Nanobody substitutions against a bacterial polymer-forming cytoskeletal protein

A phenylalanine is the most distinctive residue of this site, sitting in a strand among leucines and threonines, just past a short glycine-rich loop. The target is a bacterial polymer-forming cytoskeletal protein, possibly just one domain of it, and the binder was a nanobody. Every structure and binding outcome below was predicted by computer, and none was measured.

Target sequence: MRTGFSGSEETLLGRGAEFNGTLTFKDSVRIEGKLTGEISSDGTLIIGEGGEVQAEIKVDTVIIQGRLVGNVQAKSAVELHATGFLKGNVTTVSLNIHKGAIFNGTSSMPEGPITAQPPVQTSTLPDL

Starting nanobody: QVQLVESGGGLVQAGGSLRLSCVVSGSVSSVESTGWYRQAPGKQRELVAAIYGKDVIIYVDSVKGRFTISKDNAKKTVYLQMNSLKPEDTADYFCNLKYRDGGPYEVWGQGTQVTVSS

Folding the sequences together gives this model.
Amino acid sequence: MRTGFSGSEETLLGRGAEFNGTLTFKDSVRIEGKLTGEISSDGTLIIGEGGEVQAEIKVDTVIIQGRLVGNVQAKSAVELHATGFLKGNVTTVSLNIHKGAIFNGTSSMPEGPITAQPPVQTSTLPDL
Amino acid sequence: QVQLVESGGGLVQAGGSLRLSCVVSGSVSSVESTGWYRQAPGKQRELVAAIYGKDVIIYVDSVKGRFTISKDNAKKTVYLQMNSLKPEDTADYFCNLKYRDGGPYEVWGQGTQVTVSS
Repeated sequence: MRTGFSGSEETLLGRGAEFNGTLTFKDSVRIEGKLTGEISSDGTLIIGEGGEVQAEIKVDTVIIQGRLVGNVQAKSAVELHATGFLKGNVTTVSLNIHKGAIFNGTSSMPEGPITAQPPVQTSTLPDL
Repeated sequence: QVQLVESGGGLVQAGGSLRLSCVVSGSVSSVESTGWYRQAPGKQRELVAAIYGKDVIIYVDSVKGRFTISKDNAKKTVYLQMNSLKPEDTADYFCNLKYRDGGPYEVWGQGTQVTVSS
């Protein structure tokens, strides 16, 4: 049983689009227009060349070829491509920054269950 | 030709609810998006909510959590459920379709007035 249309492709928010608000989706969205606000999904966000996004991002994966200003929480990956600009803080498991890209911000990678404890009490105490 | 007919507007007290409907007559082939826009007196028309493709949804922040856009493809109808209405929601509400193929083609409805009294 199909969904009754050719829905296997990413949805495009084209260059003429300008939105202020909250964008949600399930599979994949490519933005080549302007969006300000919030983006939330368990899927893949692509900010294409020409795209200008100023938003708080919570997605599985984001691919940045255009301009993004805002904080990014990406469960699986952030890929900042050569034409991409990112200004803001990134939390993700995987951050790929291609040669030529501009990243102005911080990144943190939440660890899974952490077994990397300090070595067994090797710190020196004042008590000798 | 494609025509859009909105209904469901009216006068409601603040905190109330309305459900807007937009019935599409004509071809819906190649529809890229459908949405609701509004225009208050003296202001520019603004997006309220839109559906792109199957399930990509956009809400303006002022209605997030209060308004829900949906569609019924079998009935060629787009809905806007408007809950917790505020006086600032007072406007003419317009249904819109944008088509993917055939260039920059949009169709607008005639609008339905929503008035929210305090």

Numbering runs sequentially along each chain and follows no antibody scheme. In the starting model, the binder's I57 and Y59, both in CDR2, formed backbone-to-backbone hydrogen bonds with target T24 and T22, much as neighbouring strands do in a sheet. Binder L47, Y52 and I58 surrounded the target's F19, binder V56 lay against target T11, L23, F25 and V29, and binder K64 made a salt bridge with target E38. Each variant was built on and compared with the best design so far, called the reference, which at first was the starting nanobody.

1. I to T at position 58 greatly reduced predicted binding. In the reference, this CDR2 isoleucine rested against target F19 and L23, and with threonine the model could not place the nanobody reliably. Both side chains branch at the beta carbon and suit a strand, but threonine is shorter and carries a hydroxyl. The likely cost was lost hydrophobic contact and a polar group left in oily surroundings.

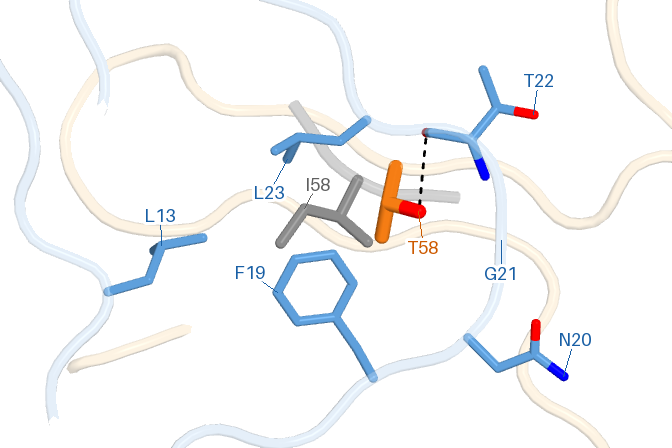
I to T at position 58 near target F19 and L23, with the old side chain in gray, the new one in orange and target residues in blue. Here and below, any dashes link polar atoms that lie close in one sampled model; a bond that most other predictions lack is treated as absent in the text.

2. G to Q at position 53, together with D to T at position 55, scored far below the reference. In CDR2, G53 had only grazed target T11, while D55 had leaned on target K26. No dependable complex emerged. Removing a negative charge beside a lysine could have been costly, as could replacing a flexible glycine with a long side chain, but the pair could not be separated.

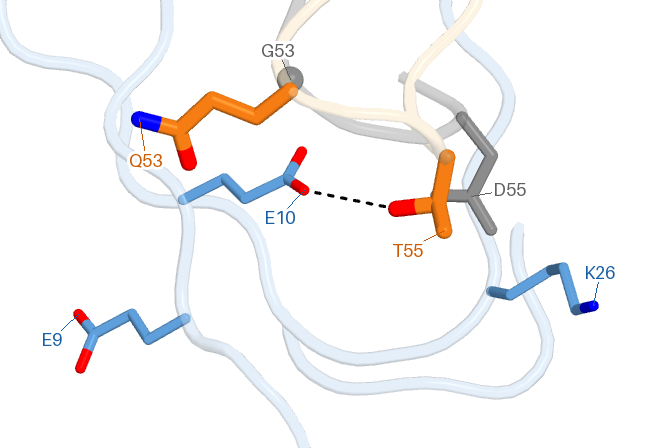
D to T at position 55 and G to Q at position 53, with target E9, E10 and K26.

3. With Y to N at position 59, predicted binding was essentially unchanged. Asparagine kept the backbone hydrogen bond that tyrosine had made with target T22. Main-chain bonds need no particular side chain, which probably explains why the aromatic ring was dispensable. The substitution was not carried forward.

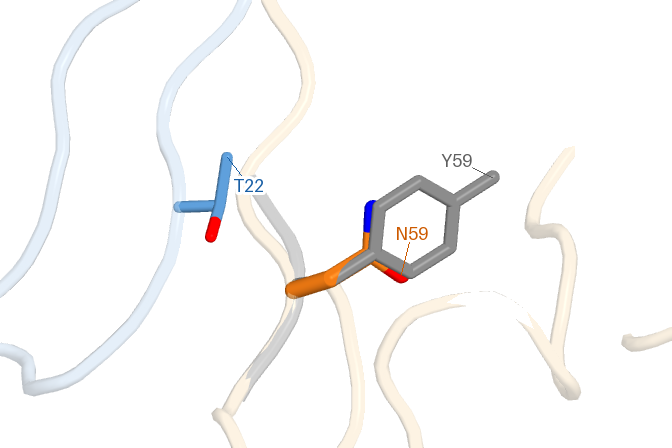
Y to N at position 59 beside target T22.

4. Combining D to Q at position 55 with I to T at position 58 was expected to hurt binding badly. The old contacts, D55 with target K26 and I58 with target F19 and L23, gave way to an uncertain docking. T58 had done comparable damage alone, so this variant said little about position 55, beyond showing that glutamine there did not rescue it.

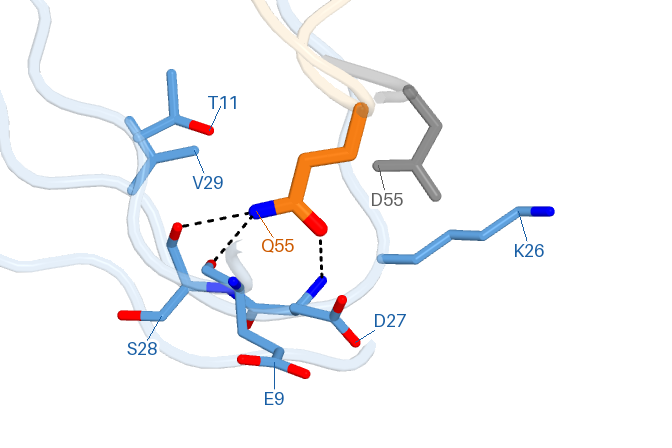
D to Q at position 55 near target T11, K26 and V29.

5. E to F at position 32, in CDR1, sharply lowered predicted binding. The glutamate had made no lasting contact with the target, and the phenylalanine variant had no trustworthy binding geometry, so the contacts did not explain the loss. A rigid, bulky ring may have crowded the edge of the interface or disturbed the loop.

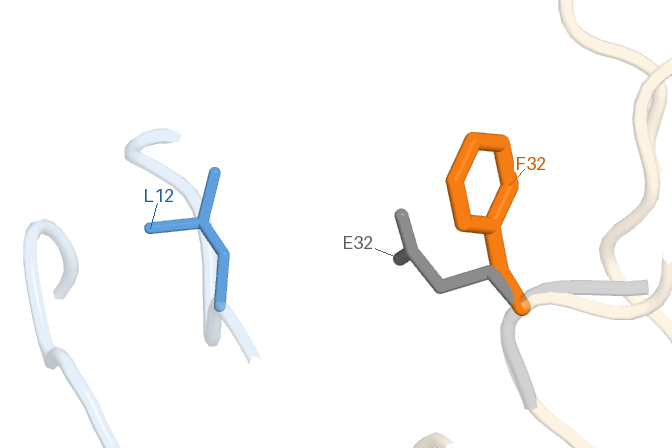
E to F at position 32 near target L12, with the variant laid onto the earlier design's pose.

6. Three CDR2 substitutions, K to H at position 54, V to I at position 56 and I to Y at position 57, scored far below the reference. K54 had stayed clear of the target, V56 had nestled among target T11, L23, F25 and V29, and I57 had bonded to target T24 through its backbone. The variant could not be docked with confidence. Position 56 was the natural suspect, being so closely surrounded, though this combination could not establish that.

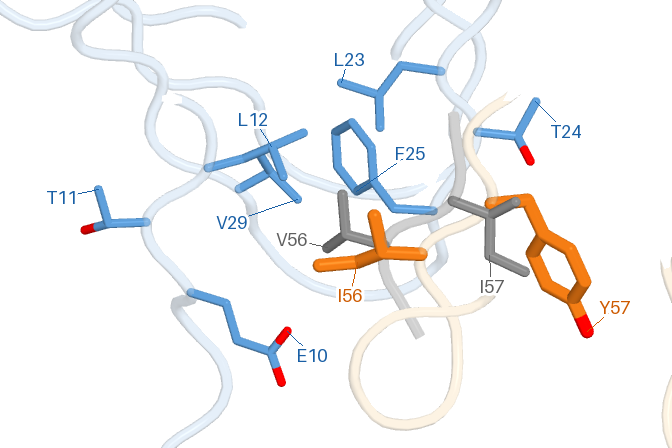
V to I at position 56 and I to Y at position 57, with target T11, L23, T24, F25 and V29.

7. Predicted binding fell steeply with Y to N at position 52, G to H at position 53 and Y to N at position 59. Y52 had covered target L13 and F19, G53 had brushed target T11, and Y59 had paired with target T22, but the new arrangement was unresolved. Since N59 had been harmless alone, the trouble probably lay at 52 or 53. A small polar amide is a poor cover for a hydrophobic patch, and a histidine ring may not have fitted where glycine had been.

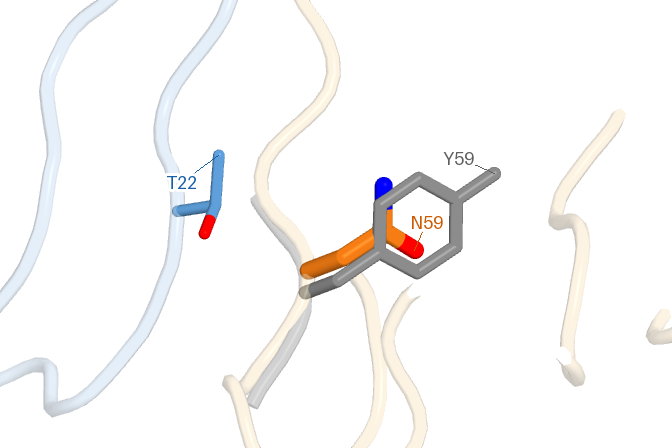
Y to N at position 59 beside target T22, with the variant laid onto the earlier design's pose.

8. V to I at position 56, on its own, greatly reduced predicted binding. Valine had sat among target T11, L23, F25 and V29, and adding just one methylene left the model without a reliable complex. The inference was a snug pocket, where extra bulk could push the neighbouring backbone out of hydrogen-bonding range. This substitution was also sufficient to account for the result of variant 6.

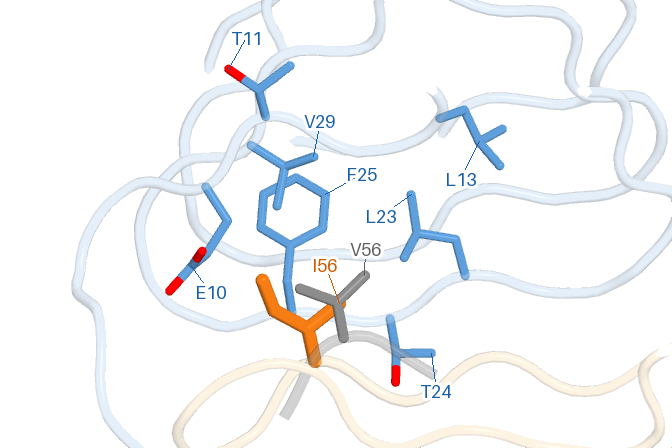
V to I at position 56 among target T11, L23, F25 and V29.

9. Y to L at position 52, I to N at position 57 and Y to S at position 59 together scored level with the reference. N57 and S59 preserved the backbone bonds to target T24 and T22, despite their small polar side chains. The nanobody shifted, L52 merely grazed target T11 where tyrosine had covered L13 and F19, and binder K64 stopped resting against target T22. The strand pairing may have been what let the design absorb these losses. None of the substitutions was retained.

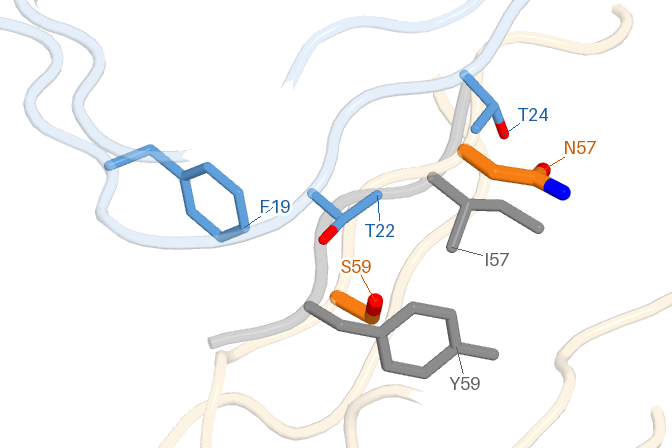
Y to S at position 59 and I to N at position 57, with target F19, T22 and T24.

10. V to F at position 56, paired with I to Q at position 57, was expected to hurt binding severely. Neither the old pocket contacts of V56 nor the backbone bond from position 57 to target T24 could be confirmed, because the docking was too uncertain. Position 57 had just accepted a similar amide, whereas 56 had not accommodated even isoleucine, so the phenyl ring was the likelier cause.

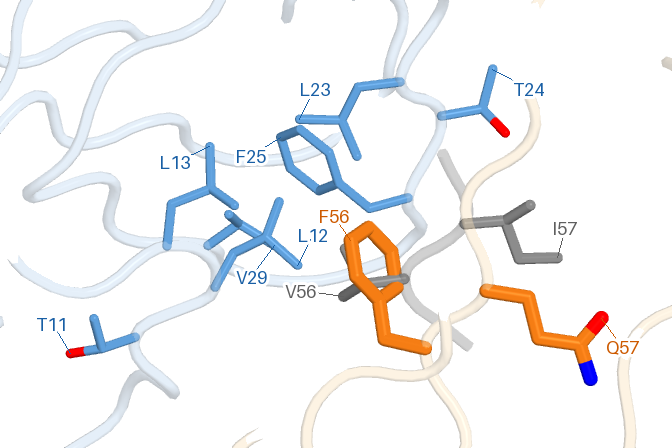
V to F at position 56 and I to Q at position 57, with target T11, L23, T24, F25 and V29.

11. E to K at position 32 and I to L at position 57 left predicted binding about where it was. L57 maintained the backbone bond to target T24, and K32, like the glutamate, made no persistent contact. Tolerance of a charge reversal suggested that the problem with F32 had been its shape or hydrophobicity, more than the missing negative charge. The reference remained the starting nanobody.

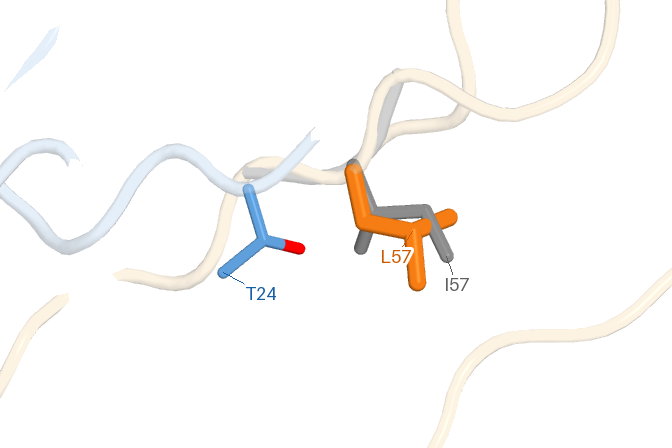
I to L at position 57 beside target T24.

12. The variant with V to R at position 31, Y to L at position 52 and Y to Q at position 105 scored below the reference. Only Y52 had been in steady contact, with target L13 and F19, and the new complex was not predicted confidently. L52 had been tolerated in variant 9, albeit with different partners. That cast suspicion on R31 in CDR1 or Q105 in CDR3, perhaps through altered loop shape, but the contacts offered no explanation.

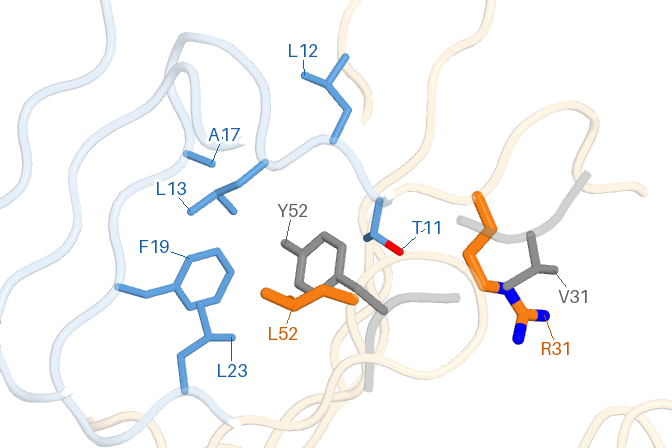
Y to L at position 52 and V to R at position 31, with target T11, L12, L13 and F19.

13. S to A at position 33 and G to D at position 53 greatly improved predicted binding, and this variant became the reference. Neither did much directly: CDR1 position 33 still had no steady contact, and D53 only brushed target T11, as glycine had. Nearby, however, binder A50 came against target F19 and binder Y52 reached target T11, while binder V56 lost contact with target L23. The pair may have reshaped or steadied the loops so that CDR2 seated better, though neither could be credited alone.

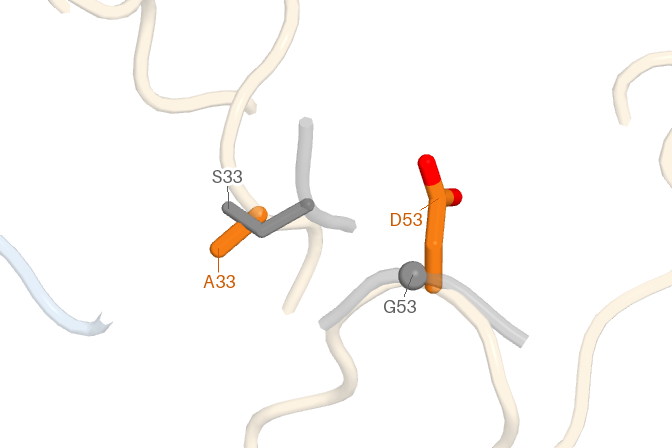
G to D at position 53 and S to A at position 33, with no target residue close enough to be drawn.

14. V to I at position 31 scored above the new reference and was carried forward with A33 and D53. Neither valine nor isoleucine made a lasting target contact, but the adjacent binder residue E32 gained a hydrogen bond to the backbone of target G14. The slightly larger hydrophobic side chain probably acted indirectly, settling CDR1 so that the glutamate could reach the target's loop.

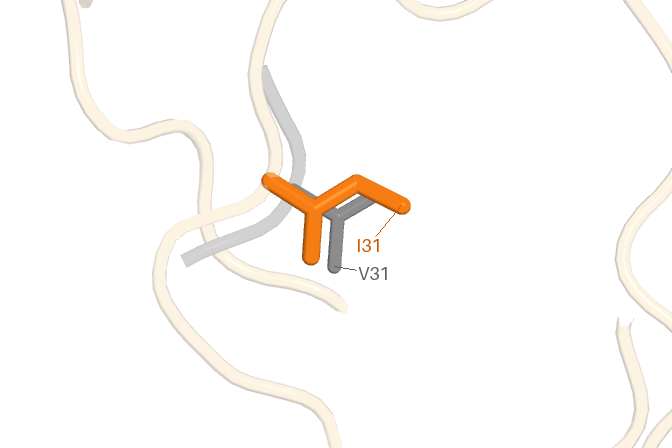
V to I at position 31, with no target residue close enough to be drawn.

15. I to V at position 31, E to D at position 32 and D to G at position 53 together cut predicted binding sharply. V31 picked up a contact with target F5, but D32, one methylene shorter than glutamate, lost the bond to target G14 and only grazed L12. G53 still brushed target T11. The contacts of binder A50 with target F19 and binder Y52 with target T11 disappeared, and binder V56 returned to target L23. This reversal of the changes in variant 13, with A33 still present, hinted that D53 had supported them, although the CDR1 substitutions clouded the comparison. The reference stood.

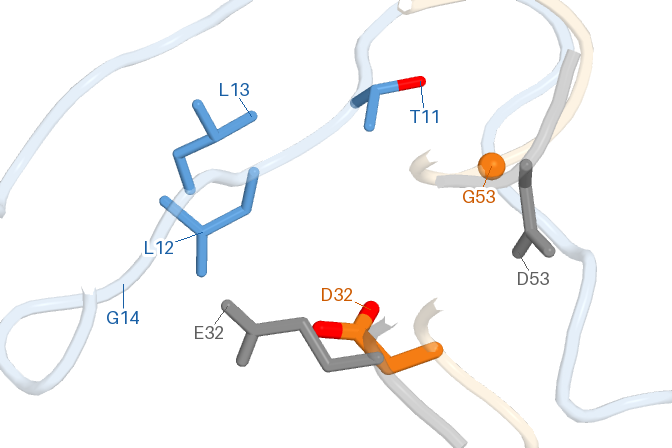
E to D at position 32 and D to G at position 53, with target T11, L12, L13 and G14.

16. Predicted binding improved with Y to L at position 52, I to V at position 57 and P to L at position 104, and all three entered the reference. L52 stayed against target T11 and L13 but gave up F19, and V57 kept the backbone bond to target T24. In CDR3, L104 lay across target G16 and A17, where proline had made no steady contact. The nanobody shifted, and its R100 settled against target G14, hydrogen-bonding to the backbone of G14 and R15. Glycine leaves the main chain accessible, which suits both a leucine lying flat and an arginine donating hydrogen bonds. The CDR3 contacts were a plausible source of the gain, but no substitution was isolated.

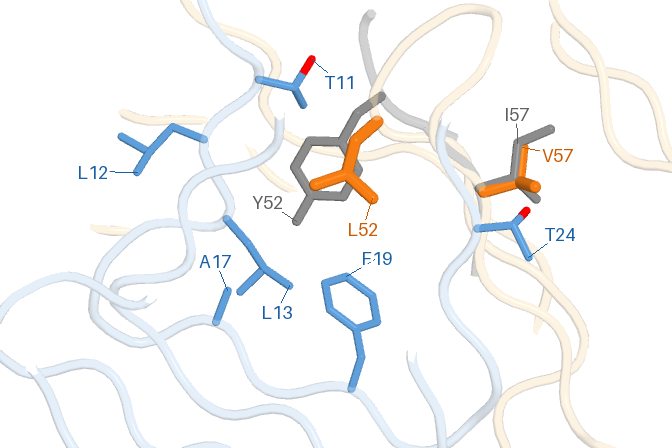
Y to L at position 52 and I to V at position 57, with target T11, L13, F19 and T24.

17. E to T at position 32, V to I at position 56 and R to K at position 100 scored far below the reference. E32 and R100 had held the backbone of the target's G14 loop, V56 had fitted against target T11, F25 and V29, and the variant yielded no reliable complex. Threonine lacks glutamate's reach and lysine lacks arginine's broad guanidinium group. Still, I56 alone had been very damaging earlier, so the cost of the other two remained unknown.

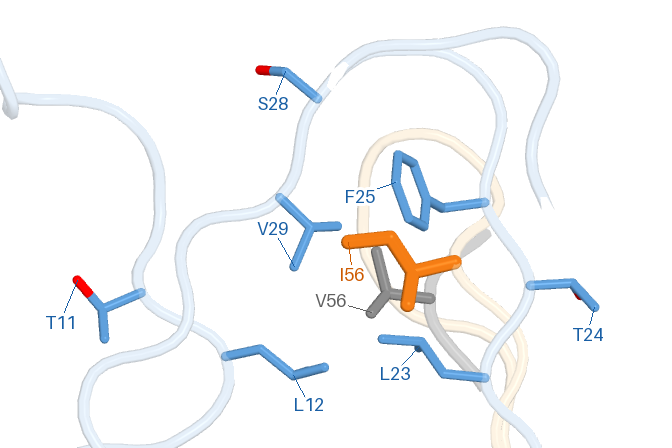
V to I at position 56 among target T11, L23, F25 and V29.

The best design overall was variant 16, which carried I31, A33, L52, D53, V57 and L104. Its predicted binding was far better than that of the start, and its interface was modelled with confidence.

Final nanobody: QVQLVESGGGLVQAGGSLRLSCVVSGSVSSIEATGWYRQAPGKQRELVAAILDKDVVIYVDSVKGRFTISKDNAKKTVYLQMNSLKPEDTADYFCNLKYRDGGLYEVWGQGTQVTVSS

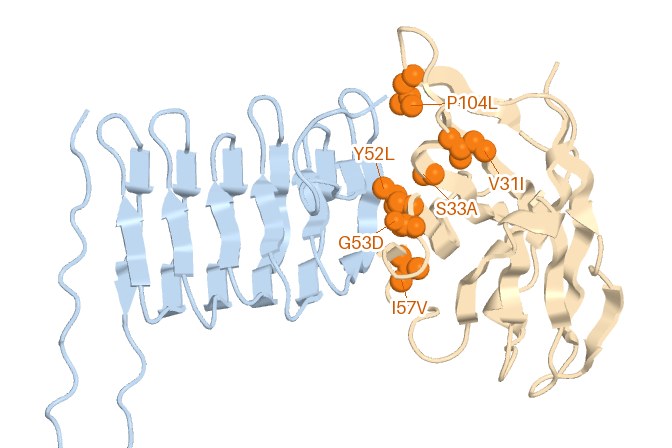
The whole final complex, with the target in pale blue, the binder in pale orange and the side chains that differ from the start as orange spheres.

For this target, the predictions favored a CDR2 strand paired with target T22 and T24 through binder positions 59 and 57, where several side chains were tolerated. The neighbouring positions were stricter. Binder 56 called for a compact valine against target T11, F25 and V29, and binder 58 for a hydrophobic isoleucine against target F19, G21 and L23. In the final model, binder L47, A50 and K98 also surrounded F19, and binder L52 covered target T11 and L13.

Around that core, the favored design had I31 and A33 in supporting roles, D53 hydrogen-bonded to target T11, and D55 beside target K26. The target's loop from G14 to A17 was met by the long polar side chains of binder E32 and R100 and by hydrophobic L104. At the framework edge, binder D61 and K64 hydrogen-bonded to target T22, and K64 bridged to target E38. D61 sat close to that same negative charge, a possible repulsion that went untested.

The predictions argued most clearly against extra bulk at 56, polar threonine at 58 and phenylalanine at 32. Less firmly, since the evidence came from combined substitutions, they discouraged shortening E32 once it had reached the target's loop, or returning position 53 to glycine.